Biochemist: A tyrosine stands out on one strand of our target, an acyl-CoA thioesterase from unclassified Bacteroidota. We start with a 68-residue minibinder against that site.

Target: MEFKKELEDFTHIIKIPIRYNDMDTFGHVNNKAYLSYLEEARIDFHKKVFNWNGKLDFNAVVAKIEINYLKPVFYGDTLYAYTRLSNIGNKSFEITTVFVVEKTDSKLIKVSDSKVVLVTIDLKTGKTAIISETEREKLEPLLNSKS

Starting binder: SPEDELRELLEDFASQYENATAEYTIELLEDPDGKKYYRLDITIYNEDGDVLVELTVKIPEEYFEYRR

This is the structural model for those sequences.
């Protein structure tokens, strides 16, 4: 209902392979593992948006992460990361990722949400740079506040 | 304890940054509905004192009570 409608705005979806080593002593996915899952979602987004061709040349660095844990995730859960672009500035962009568990009856449960701000870097100097026209042309169509 | 687990999360996050310093806070707060939650804030600084990254985490107190 409301939650399924929220997911309709998300353009990129990956399945997160939960590993046994991600468990804490209480049988939940430990909180630090979520940061790793968030990184996997960011890399997938970057690869698909910028048509990455096998060279690792991320020209953006993470400057800010906000993450809200809502419900625990257990070993054996089917976990997905839904990612969308949520904002673009001059030198930065923001992606929003929602983590969703799919239960055996296909019920979807939101277990976490996050925002990550990335800042563009000039790879030659290592300093912040304005988002190039080429990159902006790929990012701007992904903003969906009214479509 | 929840605070110990949260401290470990922040320390693990900071450990990925070599030659850097970290400042962090862990607070137990109450929202307008009276529900309690932990707020974590950590800022990582490079050797020159510039901010490298900021992390904010919010976790409901009841998350720790959901442990079976």
């Amino acid at each position: 209902m409301e939650f399924k409608k929220e997911l309709e705005d998300f353009t990129h979806i990956i399945k997160i392979p939960i590993r046994y080593n991600d468990m804490d002593t209480f049988g939940h996915v430990n909180n630090k593992a979520y940061l790793s899952y968030l990184e996997e979602a960011r890399i997938d987004f970057h690869k698909k948006v910028f048509n990455w061709n096998g060279k690792l040349d991320f020209n953006a660095v993470v400057a800010k992460i906000e993450i809200n844990y809502l419900k625990p995730v257990f070993y054996g859960d089917t976990l997905y990361a839904y990612t969308r672009l949520s904002n673009i500035g001059n030198k930065s962009f923001e992606i929003t990722t929602v983590f969703v568990v799919e239960k055996t009856d296909s019920k979807l449960i939101k277990v976490s949400d996050s925002k990550v701000v990335l800042v563009t870097i000039d790879l030659k100097t290592g300093k912040t740079a304005i988002i190039s026209e080429t990159e902006r042309e790929k990012l701007e169509p992904l903003l969906n506040s009214k479509s | 304890s929840p605070e110990d687990e949260l401290r470990e999360l922040l320390e693990d996050f900071a450990s990925q940054y070599e030659n850097a310093t970290a400042e962090y806070t862990i607070e137990l707060l109450e929202d307008p509905d009276g529900k309690k939650y932990y707020r974590l804030d950590i800022t990582i600084y490079n050797e020159d004192g510039d901010v490298l990254v900021e992390l904010t985490v919010k976790i409901p107190e009841e998350y720790f009570e959901y442990r079976r």

Structural biologist: That is the target's Tyr69, and the binder's third strand pairs with the strand carrying it. Every structure and outcome here is computed, not measured.

Biochemist: Mutations are always in the binder, and the residues they touch are the target's. The first variant is E54N with I59D. Glu54 pairs its backbone with Ala63 and Ile65, and Ile59 packs on Tyr69. Does affinity gain?

Structural biologist: No, predicted affinity falls sharply, and no reliable pose emerges. Both new residues suit strands poorly, and aspartate probably resists burial against an aromatic ring.

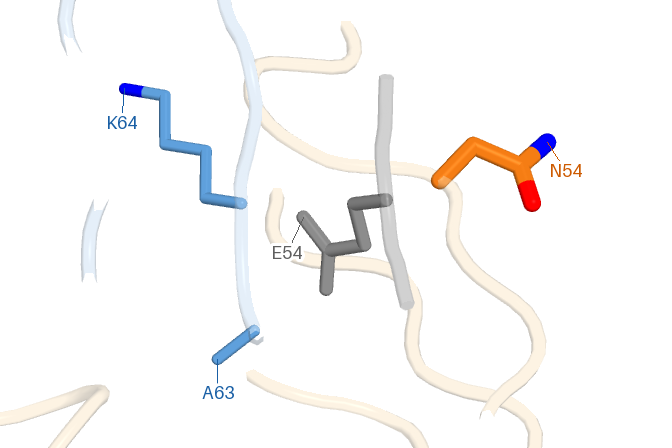
E54N near target Ala63 and Lys64, with the old side chain gray, the new one orange and the target's residues blue. Each close-up shows one of several predicted models, with close polar atoms joined by dashes; the description keeps to bonds found in a majority of the models.

Biochemist: Next come E5I, Y66M and R68V. Glu5 lies near like-charged Asp24, Tyr66 rests on Pro72, and Arg68 grazes Phe26. Is my colleague right to expect poorer binding?

Structural biologist: No, predicted binding is comparable, so the baseline stays. Met66 adds a backbone hydrogen bond to His28 and Val68 meets Gly27 and Phe74, but these loop contacts apparently add little.

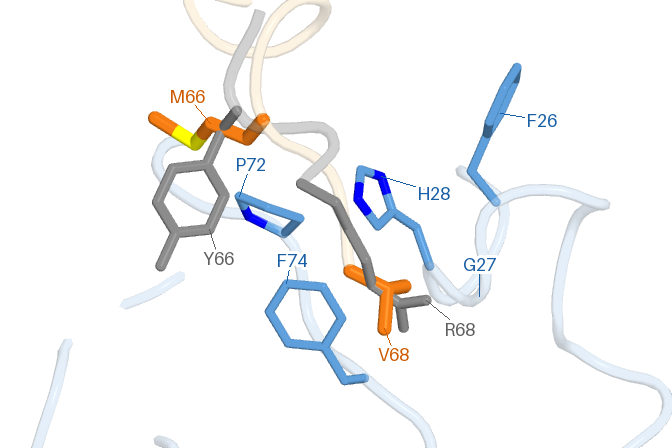
Y66M and R68V beside target Phe26, Gly27, His28, Pro72 and Phe74.

Biochemist: Take V53I, E54I and F64Y. Val53 touches Val62 and Ala63, Glu54 pairs with the target strand, and Phe64 has no steady partner. Does this at least match the baseline?

Structural biologist: It is predicted to surpass it, and becomes the baseline. Ile53 also reaches Ile65, Ile54 keeps the pairing, and Tyr64 meets Phe26 and His28. Isoleucine favors strands, which may help, though the credit is shared.

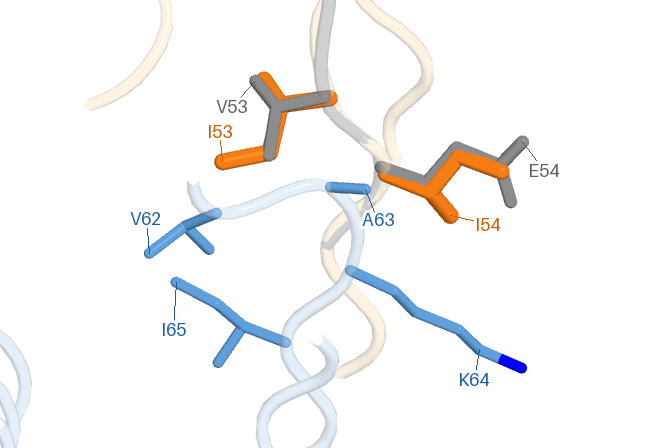
V53I and E54I along target Val62 to Ile65.

Biochemist: Would E5L with K58V hurt the grip? Glu5 sits near Asp24, while Lys58 pairs with Ile67 and Tyr69 and lies against Asn68.

Structural biologist: Yes, the modelled grip weakens greatly. Leu5 meets Asn31 and Val58 keeps lysine's contacts, while binder Leu9 leaves Asn31 and Tyr64 leaves Phe26. That hardly explains so large a drop.

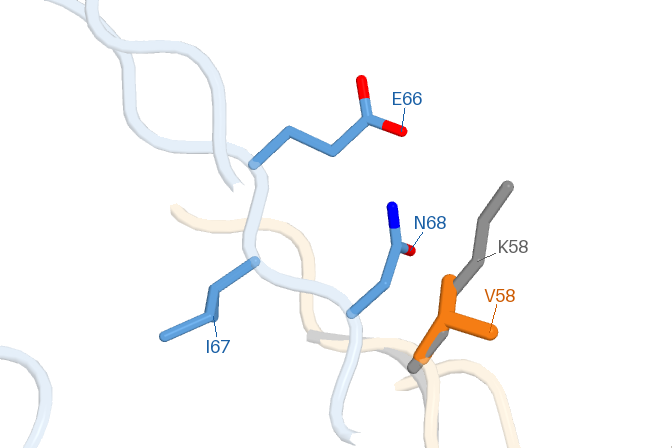
K58V opposite target Glu66, Ile67 and Asn68.

Biochemist: Is binding enhanced by D12W and V57H? Asp12 lies against Lys32, and Val57 against Ile67 and Tyr69.

Structural biologist: No, predicted binding is diminished. Trp12 moves to Leu35, and His57 hydrogen-bonds to Tyr69 but loses Ile67. A polar ring may suit that greasy patch poorly.

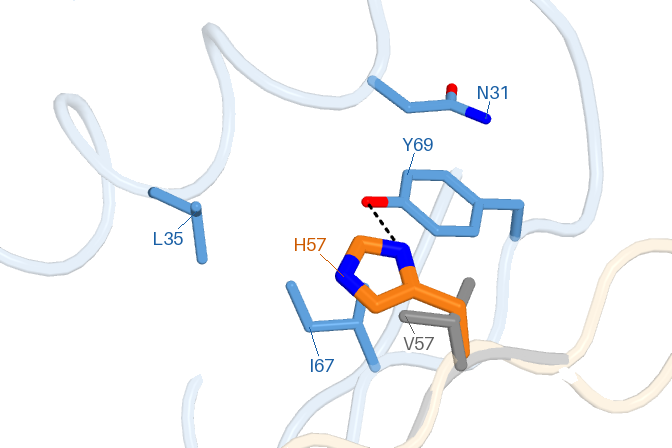
V57H among target Asn31, Leu35, Ile67 and Tyr69.

Biochemist: Do K58I and R68W raise affinity? Lys58 leans on Asn68, and Arg68 now touches Phe74 and forms a salt bridge with Asp77.

Structural biologist: No, they reduce computed affinity. Trp68 trades those partners for Phe26, while Ile58 keeps lysine's contacts. Both variants replacing Lys58 lose ground, so its long, charged side chain may suit this polar spot, though neither isolates it.

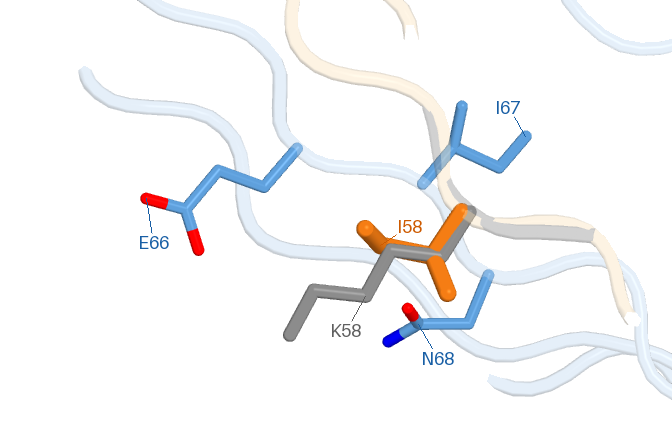
K58I facing target Glu66, Ile67 and Asn68.

Biochemist: Now I53M, T56Y and I59V. Ile53 covers Val62, Ala63 and Ile65, Thr56 touches Glu66, and Ile59 touches Tyr69. My colleague expects weaker binding. Your opinion?

Structural biologist: The prediction agrees, by a wide margin. Met53 and Tyr56 both add Lys64, and Val59 stays on Tyr69. Extra contact is evidently not enough; perhaps the strand prefers beta-branched residues at 53 and 56.

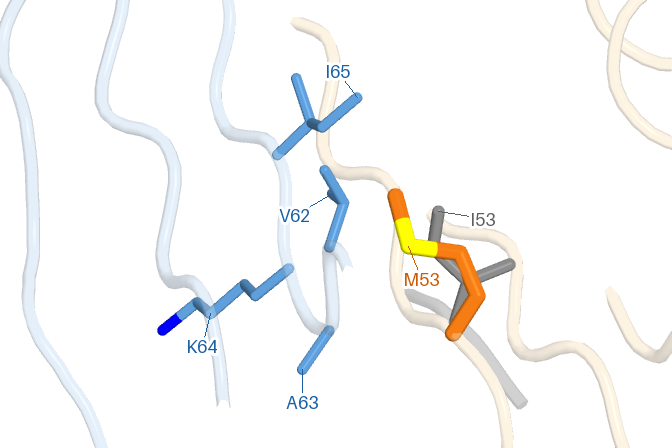
I53M beside target Val62 to Ile65.

Biochemist: Consider D12P, I54T and Y63L. Asp12 touches Lys32, Ile54 pairs with the target strand, and Tyr63 spans Tyr69 through Pro72. Does this clear the baseline's bar?

Structural biologist: No, it is predicted to fall short. Thr54 still pairs, but Leu63 keeps only Pro72, and Pro12 merely brushes Lys32 and Leu35. Losing the broad aromatic ring could hurt, as could proline in a helix.

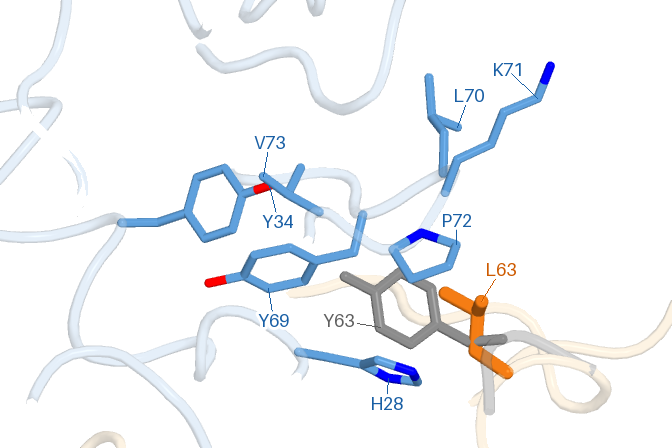
Y63L near target His28, Tyr34 and Tyr69 to Val73.

Biochemist: Would V57M, I59V and R67Q loosen the hold? Val57 touches Ile67 and Tyr69, Ile59 touches Tyr69, and Arg67 skims His28 and Phe74.

Structural biologist: No, modelled binding holds steady, and the baseline stands. Met57 adds Leu35, Val59 keeps Tyr69, and Gln67 only skims Phe74. The strand mutations preserve nonpolar packing, which probably suffices.

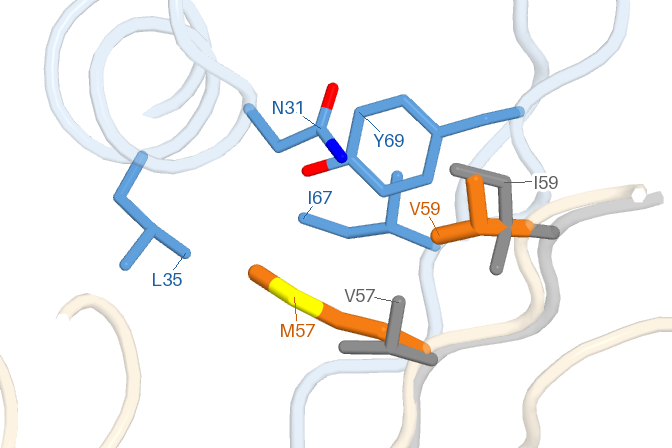
V57M and I59V with target Asn31, Leu35, Ile67 and Tyr69.

Biochemist: Do V57T, P60S and Y64D enhance binding? Val57 lies on Ile67 and Tyr69, Pro60 grazes Tyr69 and Leu70, and Tyr64 meets Phe26 and His28.

Structural biologist: No, predicted binding is greatly diminished. Thr57 hydrogen-bonds to Ile67 and Ser60 to Tyr69 and Leu70, but Thr57 stops packing on Tyr69 and Asp64 finds no partner. The new bonds seem not to repay the lost nonpolar cover.

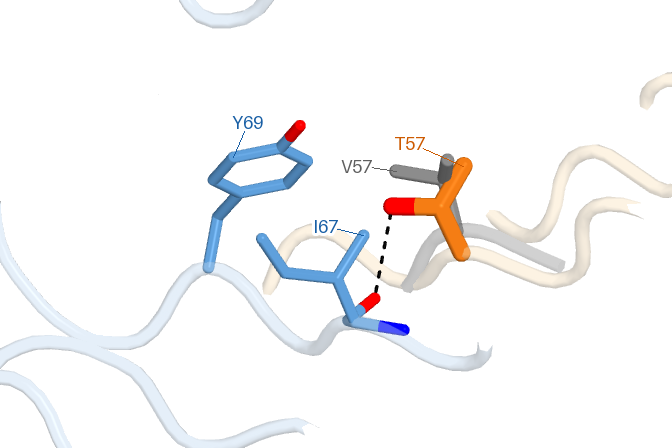
V57T next to target Ile67 and Tyr69.

Biochemist: Is L9F with A22S and T56I a gain in affinity? Leu9 touches Asn31 and Lys32, Ala22 has no steady contact, and Thr56 lies against Glu66.

Structural biologist: Yes, predicted affinity improves, giving a new baseline. Phe9 packs on Asn31 and Leu35, Ile56 keeps threonine's pairing and packing, and Ser22 stays off the target. The ring may cover the target helix better, and isoleucine may firm up the strand.

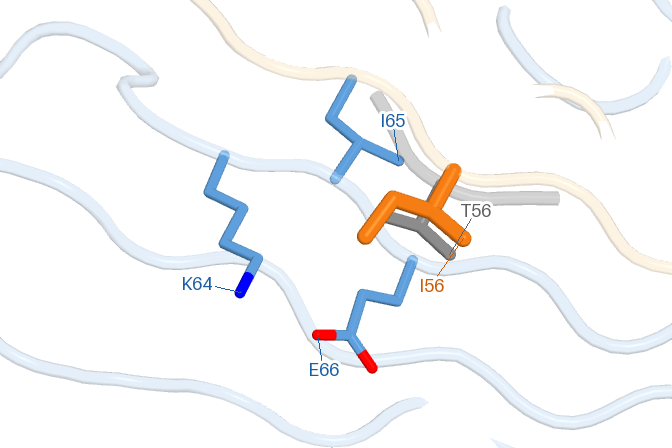
T56I across from target Lys64, Ile65 and Glu66.

Biochemist: Then L6N and V57A. Leu6 brushes Asn31, and Val57 packs on Tyr69. Is binding poorer, as my colleague suspects?

Structural biologist: No, it is predicted to be stronger, and this becomes the baseline. Asn6 has no steady contact and Ala57 only grazes Ile67 and Tyr69. However, binder Leu55 gains Leu35 and Tyr63 hydrogen-bonds to Asn31, so the neighbors may settle better.

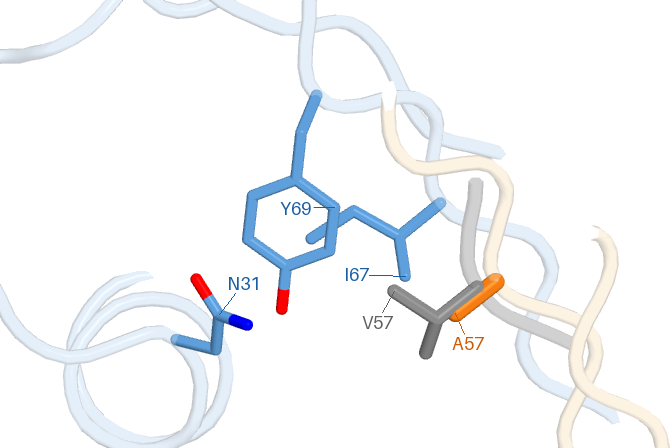
V57A near target Asn31, Ile67 and Tyr69.

Biochemist: Try D12E, A57I and Y63F. Asp12 forms a salt bridge with Lys32, Ala57 grazes the target strand, and Tyr63 bonds to Asn31 while covering Tyr69, Lys71 and Pro72. Is it at least as good?

Structural biologist: Yes, it matches the baseline in the prediction, without replacing it. Glu12 keeps the bridge, and Ile57 packs on Asn31, Ile67 and Tyr69. Phe63 loses the Asn31 bond but adds His28 and Leu70, suggesting the ring matters more than the hydroxyl.

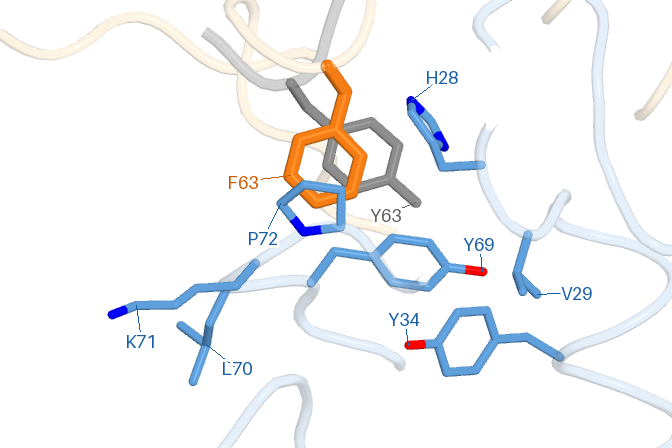
Y63F amid target His28, Val29, Tyr34 and Tyr69 to Pro72.

Biochemist: Would F9W, Y64W and Y66L hurt? Phe9 covers Asn31, Lys32 and Leu35, Tyr64 now only brushes Asn31, and Tyr66 has no steady partner.

Structural biologist: Yes, they weaken modelled binding. Both tryptophans keep the old contacts and Leu66 gains Pro72, so the contacts offer no explanation. Tryptophan may simply be too bulky.

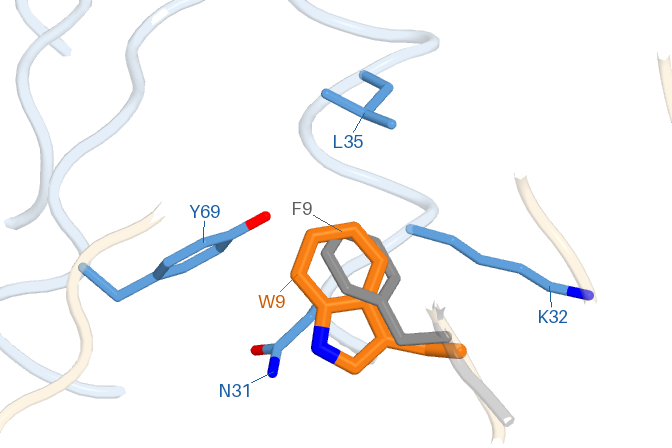
F9W against target Asn31, Lys32, Leu35 and Tyr69.

Biochemist: Is binding enhanced by D12P, I53E and Y66P? Asp12 bridges to Lys32, Ile53 sits on Val62 and Ala63, and Tyr66 is free of the target.

Structural biologist: No, computed binding drops steeply. Pro12 loses the bridge, Glu53 puts charge on nonpolar residues, and Pro66 just brushes Phe26. Binder Phe13 and Leu55 both leave Leu35, perhaps because proline distorts the helix.

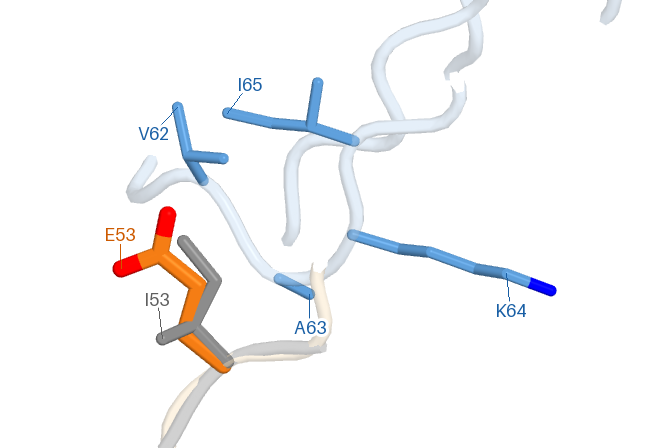
I53E by target Val62 to Ile65.

Biochemist: Do N6L, F13Y and Q16D improve affinity? Phe13 packs on Leu35, while Asn6 and Gln16 have no steady contacts.

Structural biologist: No, predicted affinity is essentially unchanged. Leu6 grazes Asn31, Tyr13 keeps Leu35, and Asp16 forms a salt bridge with Lys32. Losing binder Pro60's packing on Tyr69 and Tyr63's bond to Asn31 may offset that.

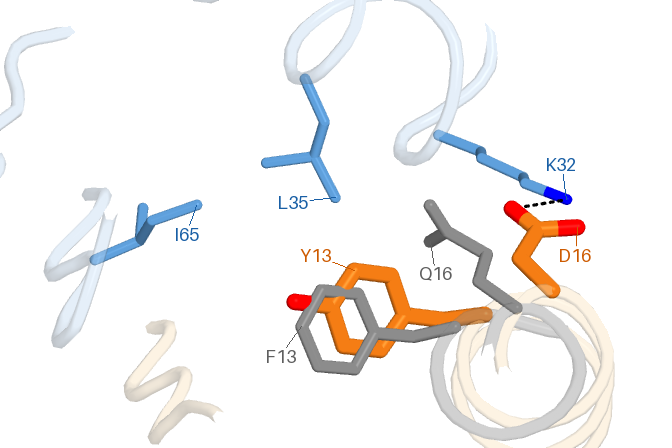
F13Y and Q16D near target Lys32, Leu35 and Ile65.

Biochemist: Which design comes out best overall?

Structural biologist: The one carrying L6N, L9F, A22S, V53I, E54I, T56I, V57A and F64Y, which is predicted to bind far better than the start.

Final binder: SPEDENREFLEDFASQYENATSEYTIELLEDPDGKKYYRLDITIYNEDGDVLIILIAKIPEEYYEYRR

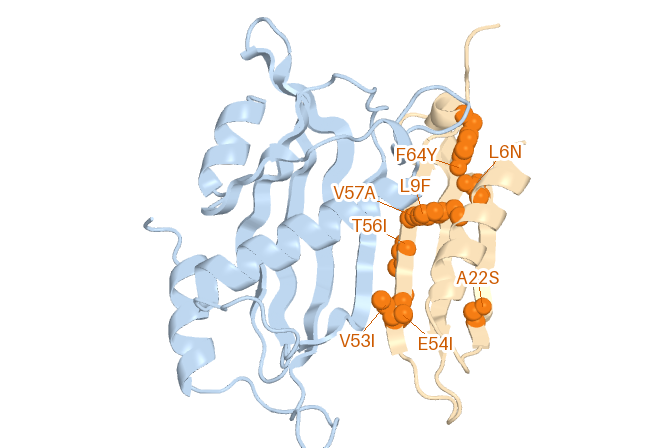
The final complex, with the target pale blue, the binder pale orange and side chains that differ from the start as orange spheres.

Biochemist: So what does this target want?

Structural biologist: The predictions favor a binder strand pairing through positions 54, 56 and 58 with target Ala63, Ile65, Ile67 and Tyr69. They favor isoleucine at binder 53, 54 and 56, lysine at 58, and a nonpolar residue at 57, where alanine suffices. Binder Ile59, Pro60 and an aromatic ring at 63 should cover target Tyr69. Binder Phe9, Phe13 and Leu55 should meet target Leu35, with an acid at 12 facing Lys32.

Since mutations always come in groups, the warnings are inferences. The predictions argue against charge at binder 53 or 59, polar residues at 57, proline at 12, tryptophan at 9, and trading away Lys58 or the ring at 63.